# Fitting a minibinder to a Pseudomonas acetyltransferase

A surface that mixes greasy side chains with polar groups poses an awkward chemical problem: a binder has to cover the hydrocarbon without stripping water from polar atoms that it cannot partner. The target here was such a surface on an acetyltransferase from Pseudomonas, and the binder was an 84-residue helical miniprotein. All structures and effects on binding below came from modeling, and none was tested experimentally.

Target sequence: MNIKRIFFGFLSANLSTQRVIWPISKQFWKASLGAMGNNVRILRGTKAISPSNIRLGENVYIGERCALYGYANITVGQNTLIAREVIILTRNHIFSSLDSPIRDQGYSVSPVTIEEDVWVGARVTILPGVTIGKGSVVAAGSVVTKDIPKYSIVAGIPARQVKSRLEQ

Starting binder: MKEMEEMYSNEDPKEKKRLMTPVMIGVVKGSLKDINEKYGLSPELIKETKEAIEKLASPEVSFEDKKEIFMETVFKLALVLANN

The predicted pose of the binder on its target:
């Protein structure tokens, strides 16, 4: 009888609830992230690459099954809400040469900054190098390819400004 | 454990060990403190957990053994949460 197999089977069957998972996963995130403010929540299934490059301000909420690719810095300002299944990318393949396969041309990295009080909707994809300005709302399913000014409501693929919150 | 290793998958094996070991220690220490404060742990479990922390910090314990110690320790602490 393999104790490791029984042990992991028990964990998956009995410890999947957020009540049991969060107290321990909180310590994991606190120990591995570059910074983690007070009252942060990170829901189950969310994954990160290079978490030491990821900084979360206070009161940040990250929904289920997000993917944070910290090949360059990811900074999330205080009070920001990131809904489920959001993807944050910080590197691209280089493809400038026609003389060799793209997979042989390496990568470029660029940081992503999400300022404070932003709402990023479910299944949004944020491309490398983007800054999302304070107080903005990104509609679910959008692909953010360029910087978003503060207090903007954006939507679409690629995301475009629908309205400014300042113009009520 | 495999999720934790994936987070450092872009690092060579030596650097992976260097980055992951402090995280393992931090998780066990932080979990011990928080769970004990909220629910109270048996003196035996507290002692075992502190011994595990010492082993995780020891340069004489292999990285593979540290991963095993970490997983067993986290499992014991998680059972306390599940039973309360």
């Amino acid at each position: 009888m393999n104790i490791k197999r029984i042990f992991f089977g028990f964990l998956s069957a009995n410890l999947s609830t957020q009540r049991v998972i969060w107290p321990i996963s909180k310590q994991f995130w606190k120990a591995s992230l570059g910074a983690m403010g007070n009252n942060v929540r990170i829901l189950r299934g969310t994954k990160a690459i290079s978490p030491s490059n990821i900084r979360l301000g206070e009161n940040v909420y990250i929904g289920e099954r997000c993917a944070l690719y910290g090949y360059a810095n990811i900074t999330v300002g205080q009070n920001t809400l990131i809904a489920r299944e959001v993807i944050i990318l910080t590197r691209n393949h280089i493809f400038s040469s026609l003389d060799s396969p793209i997979r042989d041309q390496g990568y470029s990295v660029s940081p992503v900054t999400i300022e404070e009080d932003v709402w990023v909707g479910a299944r949004v994809t944020i491309l490398p190098g983007v800054t999302i300005g304070k107080g903005s709302v990104v509609a679910a399913g959008s692909v953010v390819t360029k910087d978003i000014p503060k207090y903007s409501i954006v939507a679409g693929i690629p995301a475009r400004q629908v309205k400014s919150r300042l113009e009520q | 454990m495999k999720e934790m290793e994936e987070m450092y998958s872009n690092e060579d094996p030596k650097e992976k060990k260097r980055l992951m070991t402090p995280v393992m220690i931090g998780v066990v220490k932080g979990s011990l403190k928080d769970i004990n404060e909220k629910y109270g742990l048996s003196p035996e479990l507290i002692k075992e957990t502190k011994e595990a922390i010492e082993k995780l910090a020891s340069p004489e314990v292999s990285f593979e053994d540290k991963k095993e110690i970490f997983m067993e320790t986290v499992f014991k602490l998680a059972l306390v949460l599940a039973n309360n």

The starting binder could not be placed reliably on the target. Each step altered the parent sequence, meaning the best design up to that point, and was compared with it. Residues belong to the binder unless marked as the target's.

## 1. N10F

N10F, in the loop after helix 1, was predicted to diminish binding. It traded a small polar amide for an aromatic ring, but neither version had a trustworthy pose, so no contact could explain the loss. The starting sequence remained the parent.

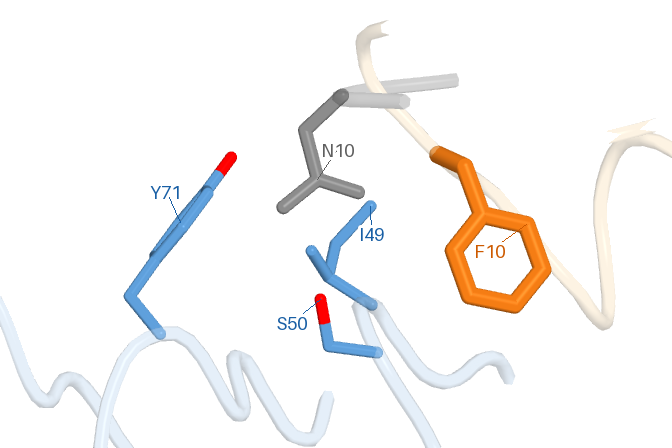
N10F near target I49, S50 and Y71, with the old side chain in gray, the new one in orange and target residues in blue. Each close-up shows one of several predicted models, with close polar atoms joined by dashes; the text goes by what most predictions agree on, which may be fewer bonds.

## 2. M7T and G30Q

The calculation disfavored M7T in helix 1 combined with G30Q in helix 2. Both introduced polar side chains, and the binder's placement stayed uncertain, leaving the cause unknown. Neither was kept.

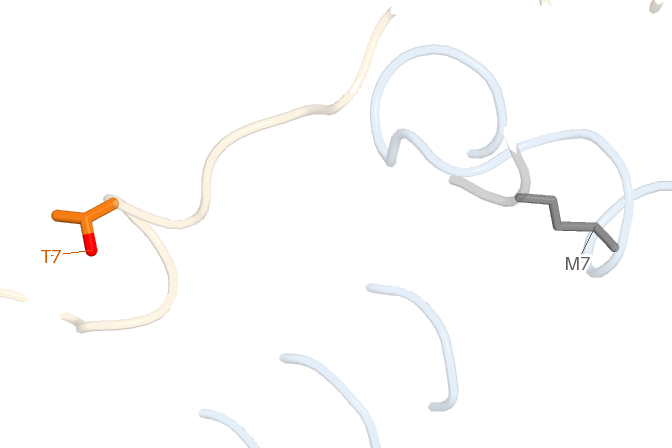
M7T, with the old binder laid onto the new pose and no target residue close enough to draw.

## 3. D34Y and E72F

D34Y in helix 2 and E72F in helix 4 were together predicted to leave binding about the same. Replacing acids with aromatic rings offered more surface to bury, yet no dependable binding mode emerged. The parent stood.

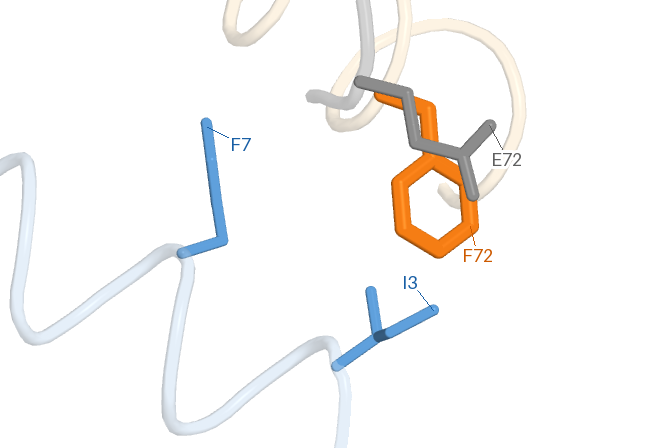
E72F beside target I3 and F7.

## 4. M7A

With M7A alone, the design was expected to be a stronger binder. Where the methionine version had no settled position, A7 rested against target P51 and formed a backbone-to-backbone hydrogen bond with target S50.

Such a bond requires the main chains to approach closely. Alanine, compact and comfortable in a helix, may have allowed that more readily than a long, flexible methionine. This became the parent sequence.

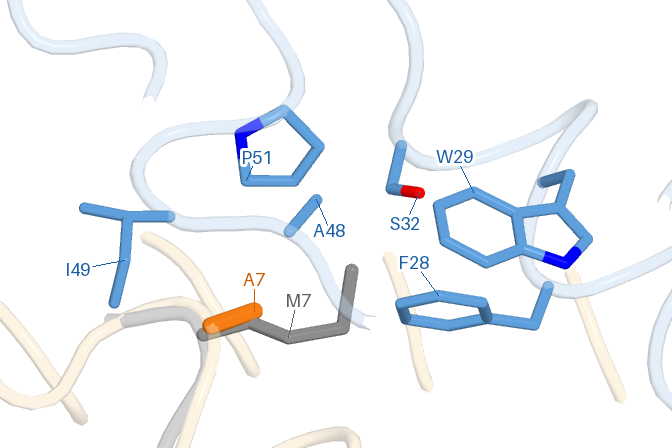
M7A among target F28, W29, S32, A48, I49 and P51.

## 5. Y8F, P22R and F75E

Y8F, P22R and F75E were jointly predicted to boost binding. In helix 1, F8 kept the contact that tyrosine had made with target P51, now without a hydroxyl to accommodate. Position 22 had no lasting target contact either way, though removing proline could have steadied helix 2.

In helix 4, F75E gave up hydrophobic contacts with target F8, L11 and L15, so the contacts alone did not explain the gain. No single substitution could take the credit, and all three were carried forward.

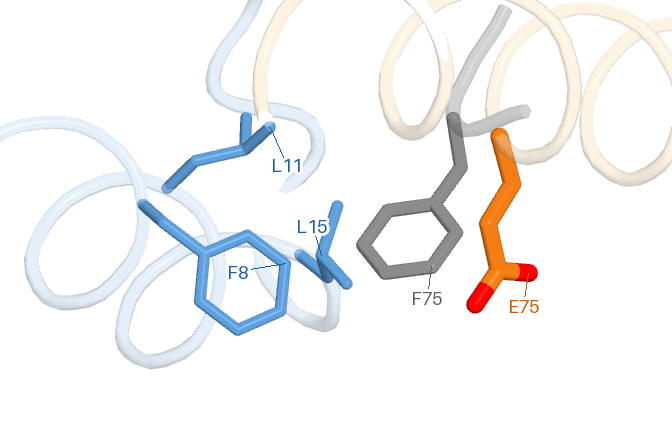
F75E next to target F8, L11 and L15.

## 6. K2Y and A7I

The helix 1 pair K2Y and A7I was predicted to be harmless, with no clear gain. Position 2 did not engage the target as either residue. I7 preserved the backbone bond to target S50 and the contact with target P51, and also reached target F28.

Position 7 therefore had room for more than a methyl group, at least when the side chain was branched and nonpolar. The parent retained K2 and A7.

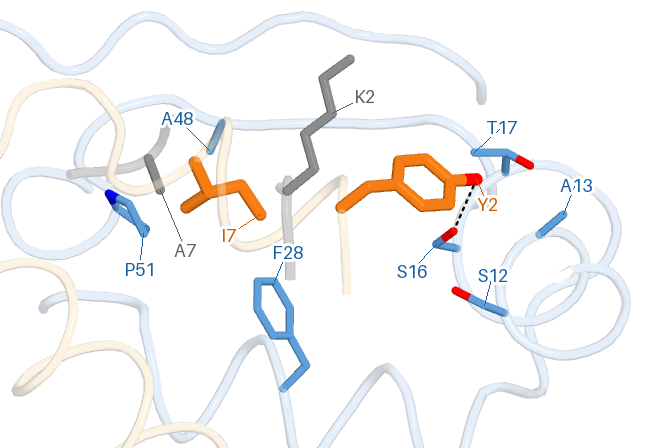
A7I and K2Y, with target S12, A13, S16, T17, F28, A48 and P51.

## 7. E6Q and E11P

After E6Q and E11P, the design was predicted to bind far worse. E6, in helix 1, had formed a salt bridge with target K47, while E11 in the following loop had only grazed target S50. The variant could no longer be positioned reliably.

Glutamine removed the charge needed for that salt bridge, and proline restricted the loop's backbone. Either could have been responsible, and both were discarded.

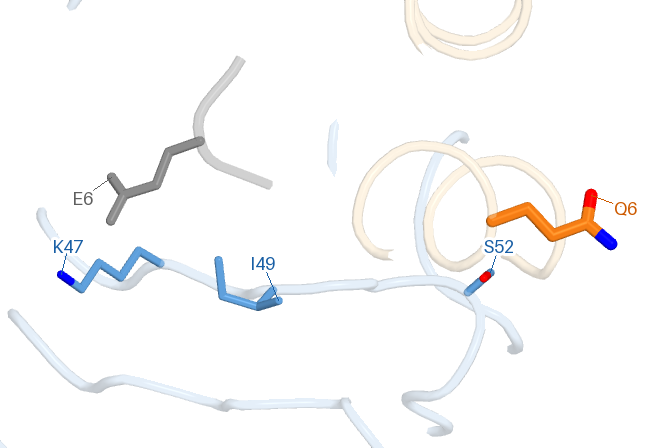
E6Q near target K47, I49 and S52, with the variant laid onto the earlier design's pose.

## 8. K38E and E75M

K38E with E75M made little difference to predicted binding. The charge reversal in helix 2 involved no persistent target contact. M75, unlike the glutamate, lay against target F8, L11 and L15, as phenylalanine once had.

Recovering that greasy patch without a net benefit suggested that it was dispensable in this pose. The parent was unchanged.

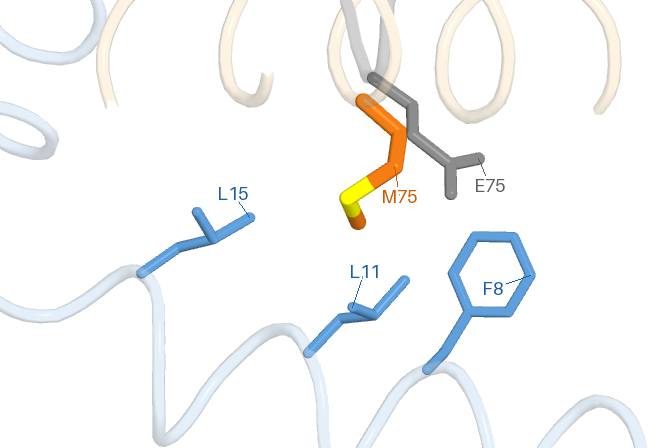
E75M beside target F8, L11 and L15.

## 9. A82E

A82E, near the end of helix 4, was predicted to be neither helpful nor harmful. Alanine had made no regular contact, whereas the longer glutamate reached target V20, presumably through its methylene groups. That was not enough to displace the parent.

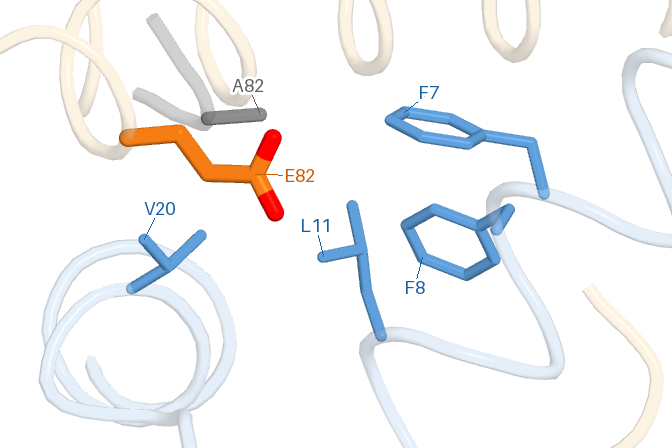
A82E with target F7, F8, L11 and V20.

## 10. F8L

The F8L variant was expected to be a much weaker binder. F8 had sat against target P51, and with leucine the whole pose became uncertain.

Aromatic faces pair well with proline rings. Since both tyrosine and phenylalanine had made this contact, the likely requirement was a flat ring, and hydrophobicity alone was insufficient. F8 stayed.

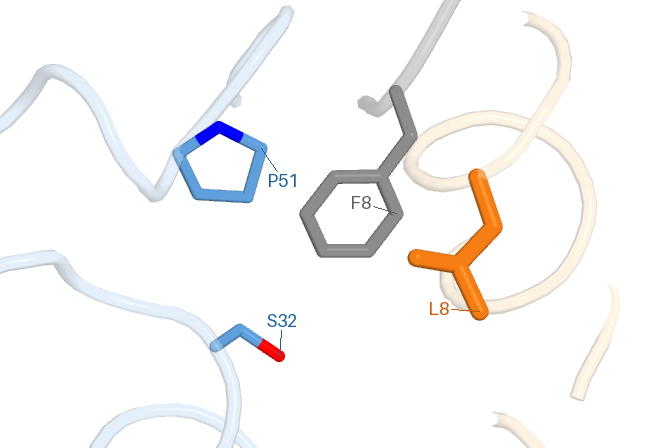
F8L near target S32 and P51.

## 11. A7K and E75L

Combining A7K with E75L was strongly disfavored by the calculation. A7 had met target S50 and P51, E75 had been out of steady contact, and the variant had no credible placement.

Position 75 had already accommodated nonpolar residues, so suspicion fell on lysine, which would bring a charge into a close, largely nonpolar contact. The pairing left that unproven, and neither was adopted.

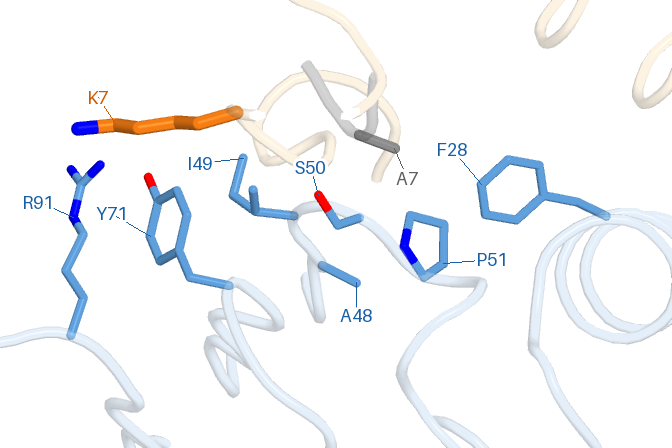
A7K near target F28, A48, I49, S50, P51, Y71 and R91, with the variant laid onto the earlier design's pose.

## 12. V23A and D34P

V23A and D34P, both in helix 2, were predicted to be harmful as a pair. Valine had touched target F28, A31 and S32, but the shorter alanine reached only target F28. Proline lost the hydrogen bond from D34 to target Q27 and may also have distorted the helix.

Each offered a plausible reason for the decline. The parent kept V23 and D34.

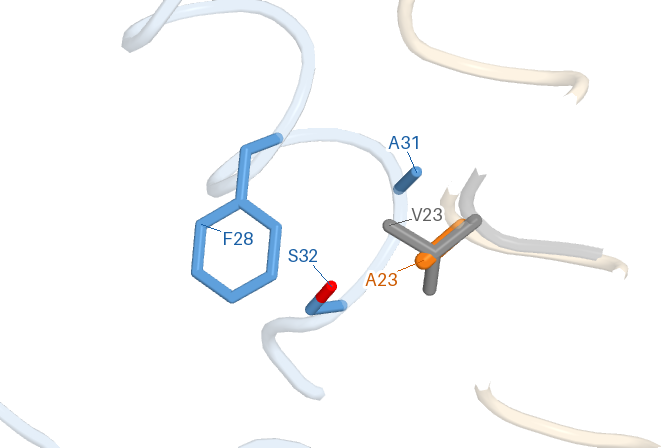
V23A facing target F28, A31 and S32.

## 13. M4F and A57Q

The design carrying M4F and A57Q was predicted to bind better. Position 4, in helix 1, contacted target F28 before and after, now ring against ring. Position 57, in helix 3, had no sustained contact in either form.

Improved aromatic packing was a reasonable inference, but the binder also shifted on the target, and neither substitution was tested alone. Both entered the parent sequence.

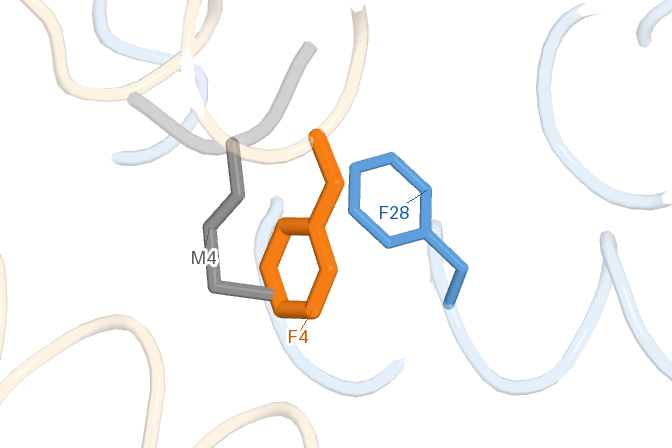
M4F beside target F28.

## 14. V74I and L81M

V74I and L81M, in helix 4, were predicted to diminish binding sharply. V74 had contacted target F7 and I24, whereas isoleucine retained only target I24. M81 still met target P23 and I24 but lacked the backbone hydrogen bond that L81 had made to target R19.

Both swaps were conservative, which suggested that this face of the helix depended on precise shape. They were dropped.

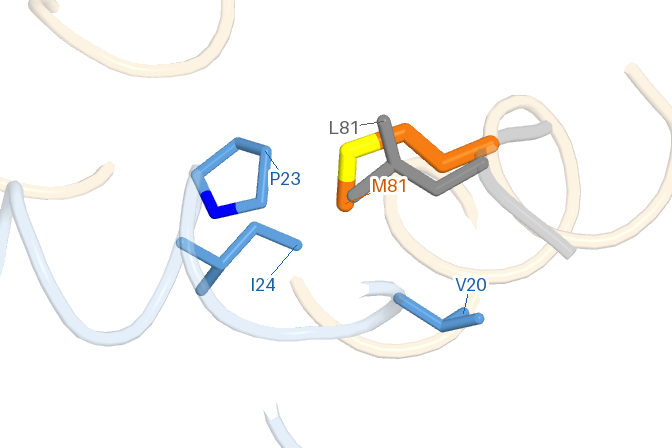
L81M near target V20, P23 and I24.

## 15. G30L

The calculation heavily disfavored G30L. Glycine, in helix 2, had just brushed target Q27, and leucine left the binder without a reliable pose.

The helix probably passed too close to the target here to admit a bulky side chain. That would also fit the earlier decline with G30Q, although that variant carried another change. Glycine was retained.

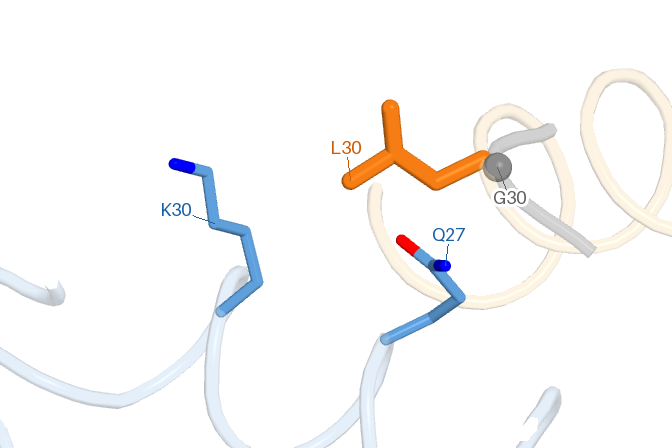
G30L beside target Q27 and K30.

## 16. D12S and A82E

Together, D12S and A82E were predicted to be helpful. Loop position 12 had no consistent target contact as aspartate or serine. A82 had lightly touched target R19 and V20, and E82 added an equally faint contact with target M1.

Glutamate might have complemented target R19, but no salt bridge appeared. A82E alone had been neutral, though before the pose shifted, so the gain could not be assigned to D12S. Both were carried forward.

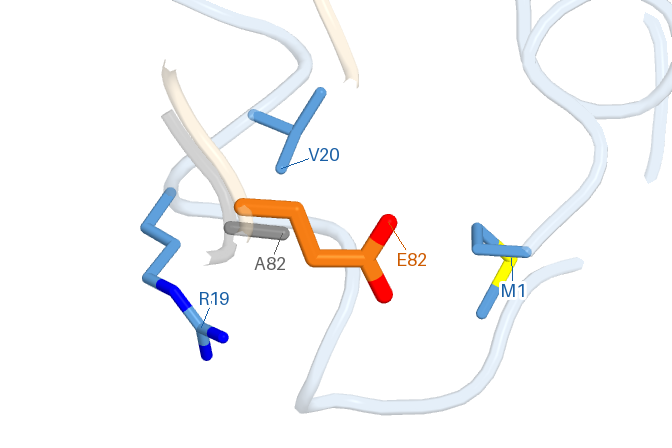
A82E near target M1, R19 and V20.

## 17. N10D and K50E

Predicted binding was essentially unchanged by N10D and K50E. Loop residue 10 leaned on target Y71 as either asparagine or the similarly shaped aspartate, and position 50 in helix 3 made no stable contact. The added negative charge brought no evident benefit, so the parent was kept.

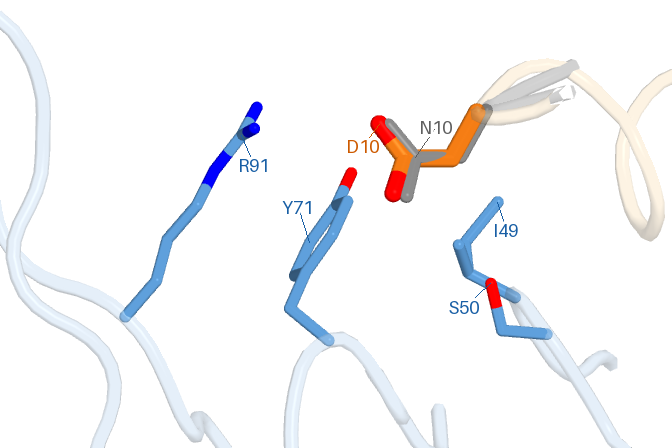
N10D with target I49, S50, Y71 and R91.

## What the predictions favor at this site

The best design came from step 16 and carried M4F, M7A, Y8F, D12S, P22R, A57Q, F75E and A82E. It was predicted to bind far better than the start, with a confidently modeled interface.

Final binder: MKEFEEAFSNESPKEKKRLMTRVMIGVVKGSLKDINEKYGLSPELIKETKEAIEKLQSPEVSFEDKKEIFMETVEKLALVLENN

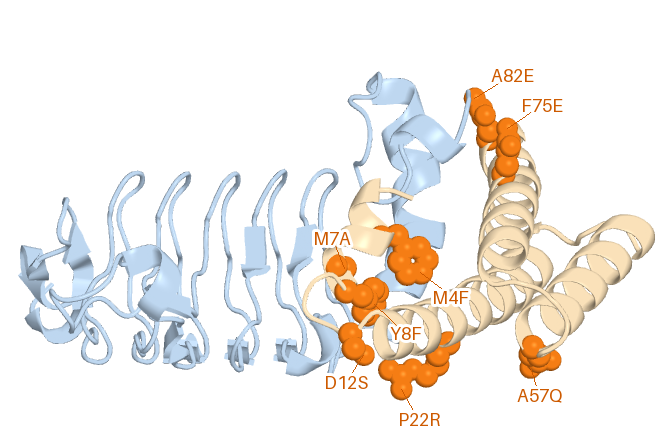
The final complex, with the target in pale blue, the binder in pale orange and side chains that differ from the start as orange spheres.

On helix 1, the predictions favored an aromatic ring at position 8 against target P51, and alanine or isoleucine at position 7, with its backbone bonded to target S50. F4 lay against target F8 and F28. Nearby, E3 touched target F10, and loop residue N10 met target Y71.

On helix 2, the favored arrangement had V23 covering target F28, A31 and S32, V27 against target Q27 and F28, glycine at position 30, and D34 hydrogen bonding to target Q27.

Helix 4 supplied a closely fitted, mostly nonpolar face: F70 and V74 against target F7, V74 and L81 against target I24, and L81 against target P23. M71 contacted target K4, while E75 and A78 met target I3.

The clearest things to avoid were leucine at position 8 or 30. Paired substitutions also cautioned against lysine at 7, neutralizing E6, proline at 11 or 34, shrinking V23, and reshaping V74 and L81. Overall, the predictions favored well-matched shapes and a close backbone approach over simply adding hydrophobic surface.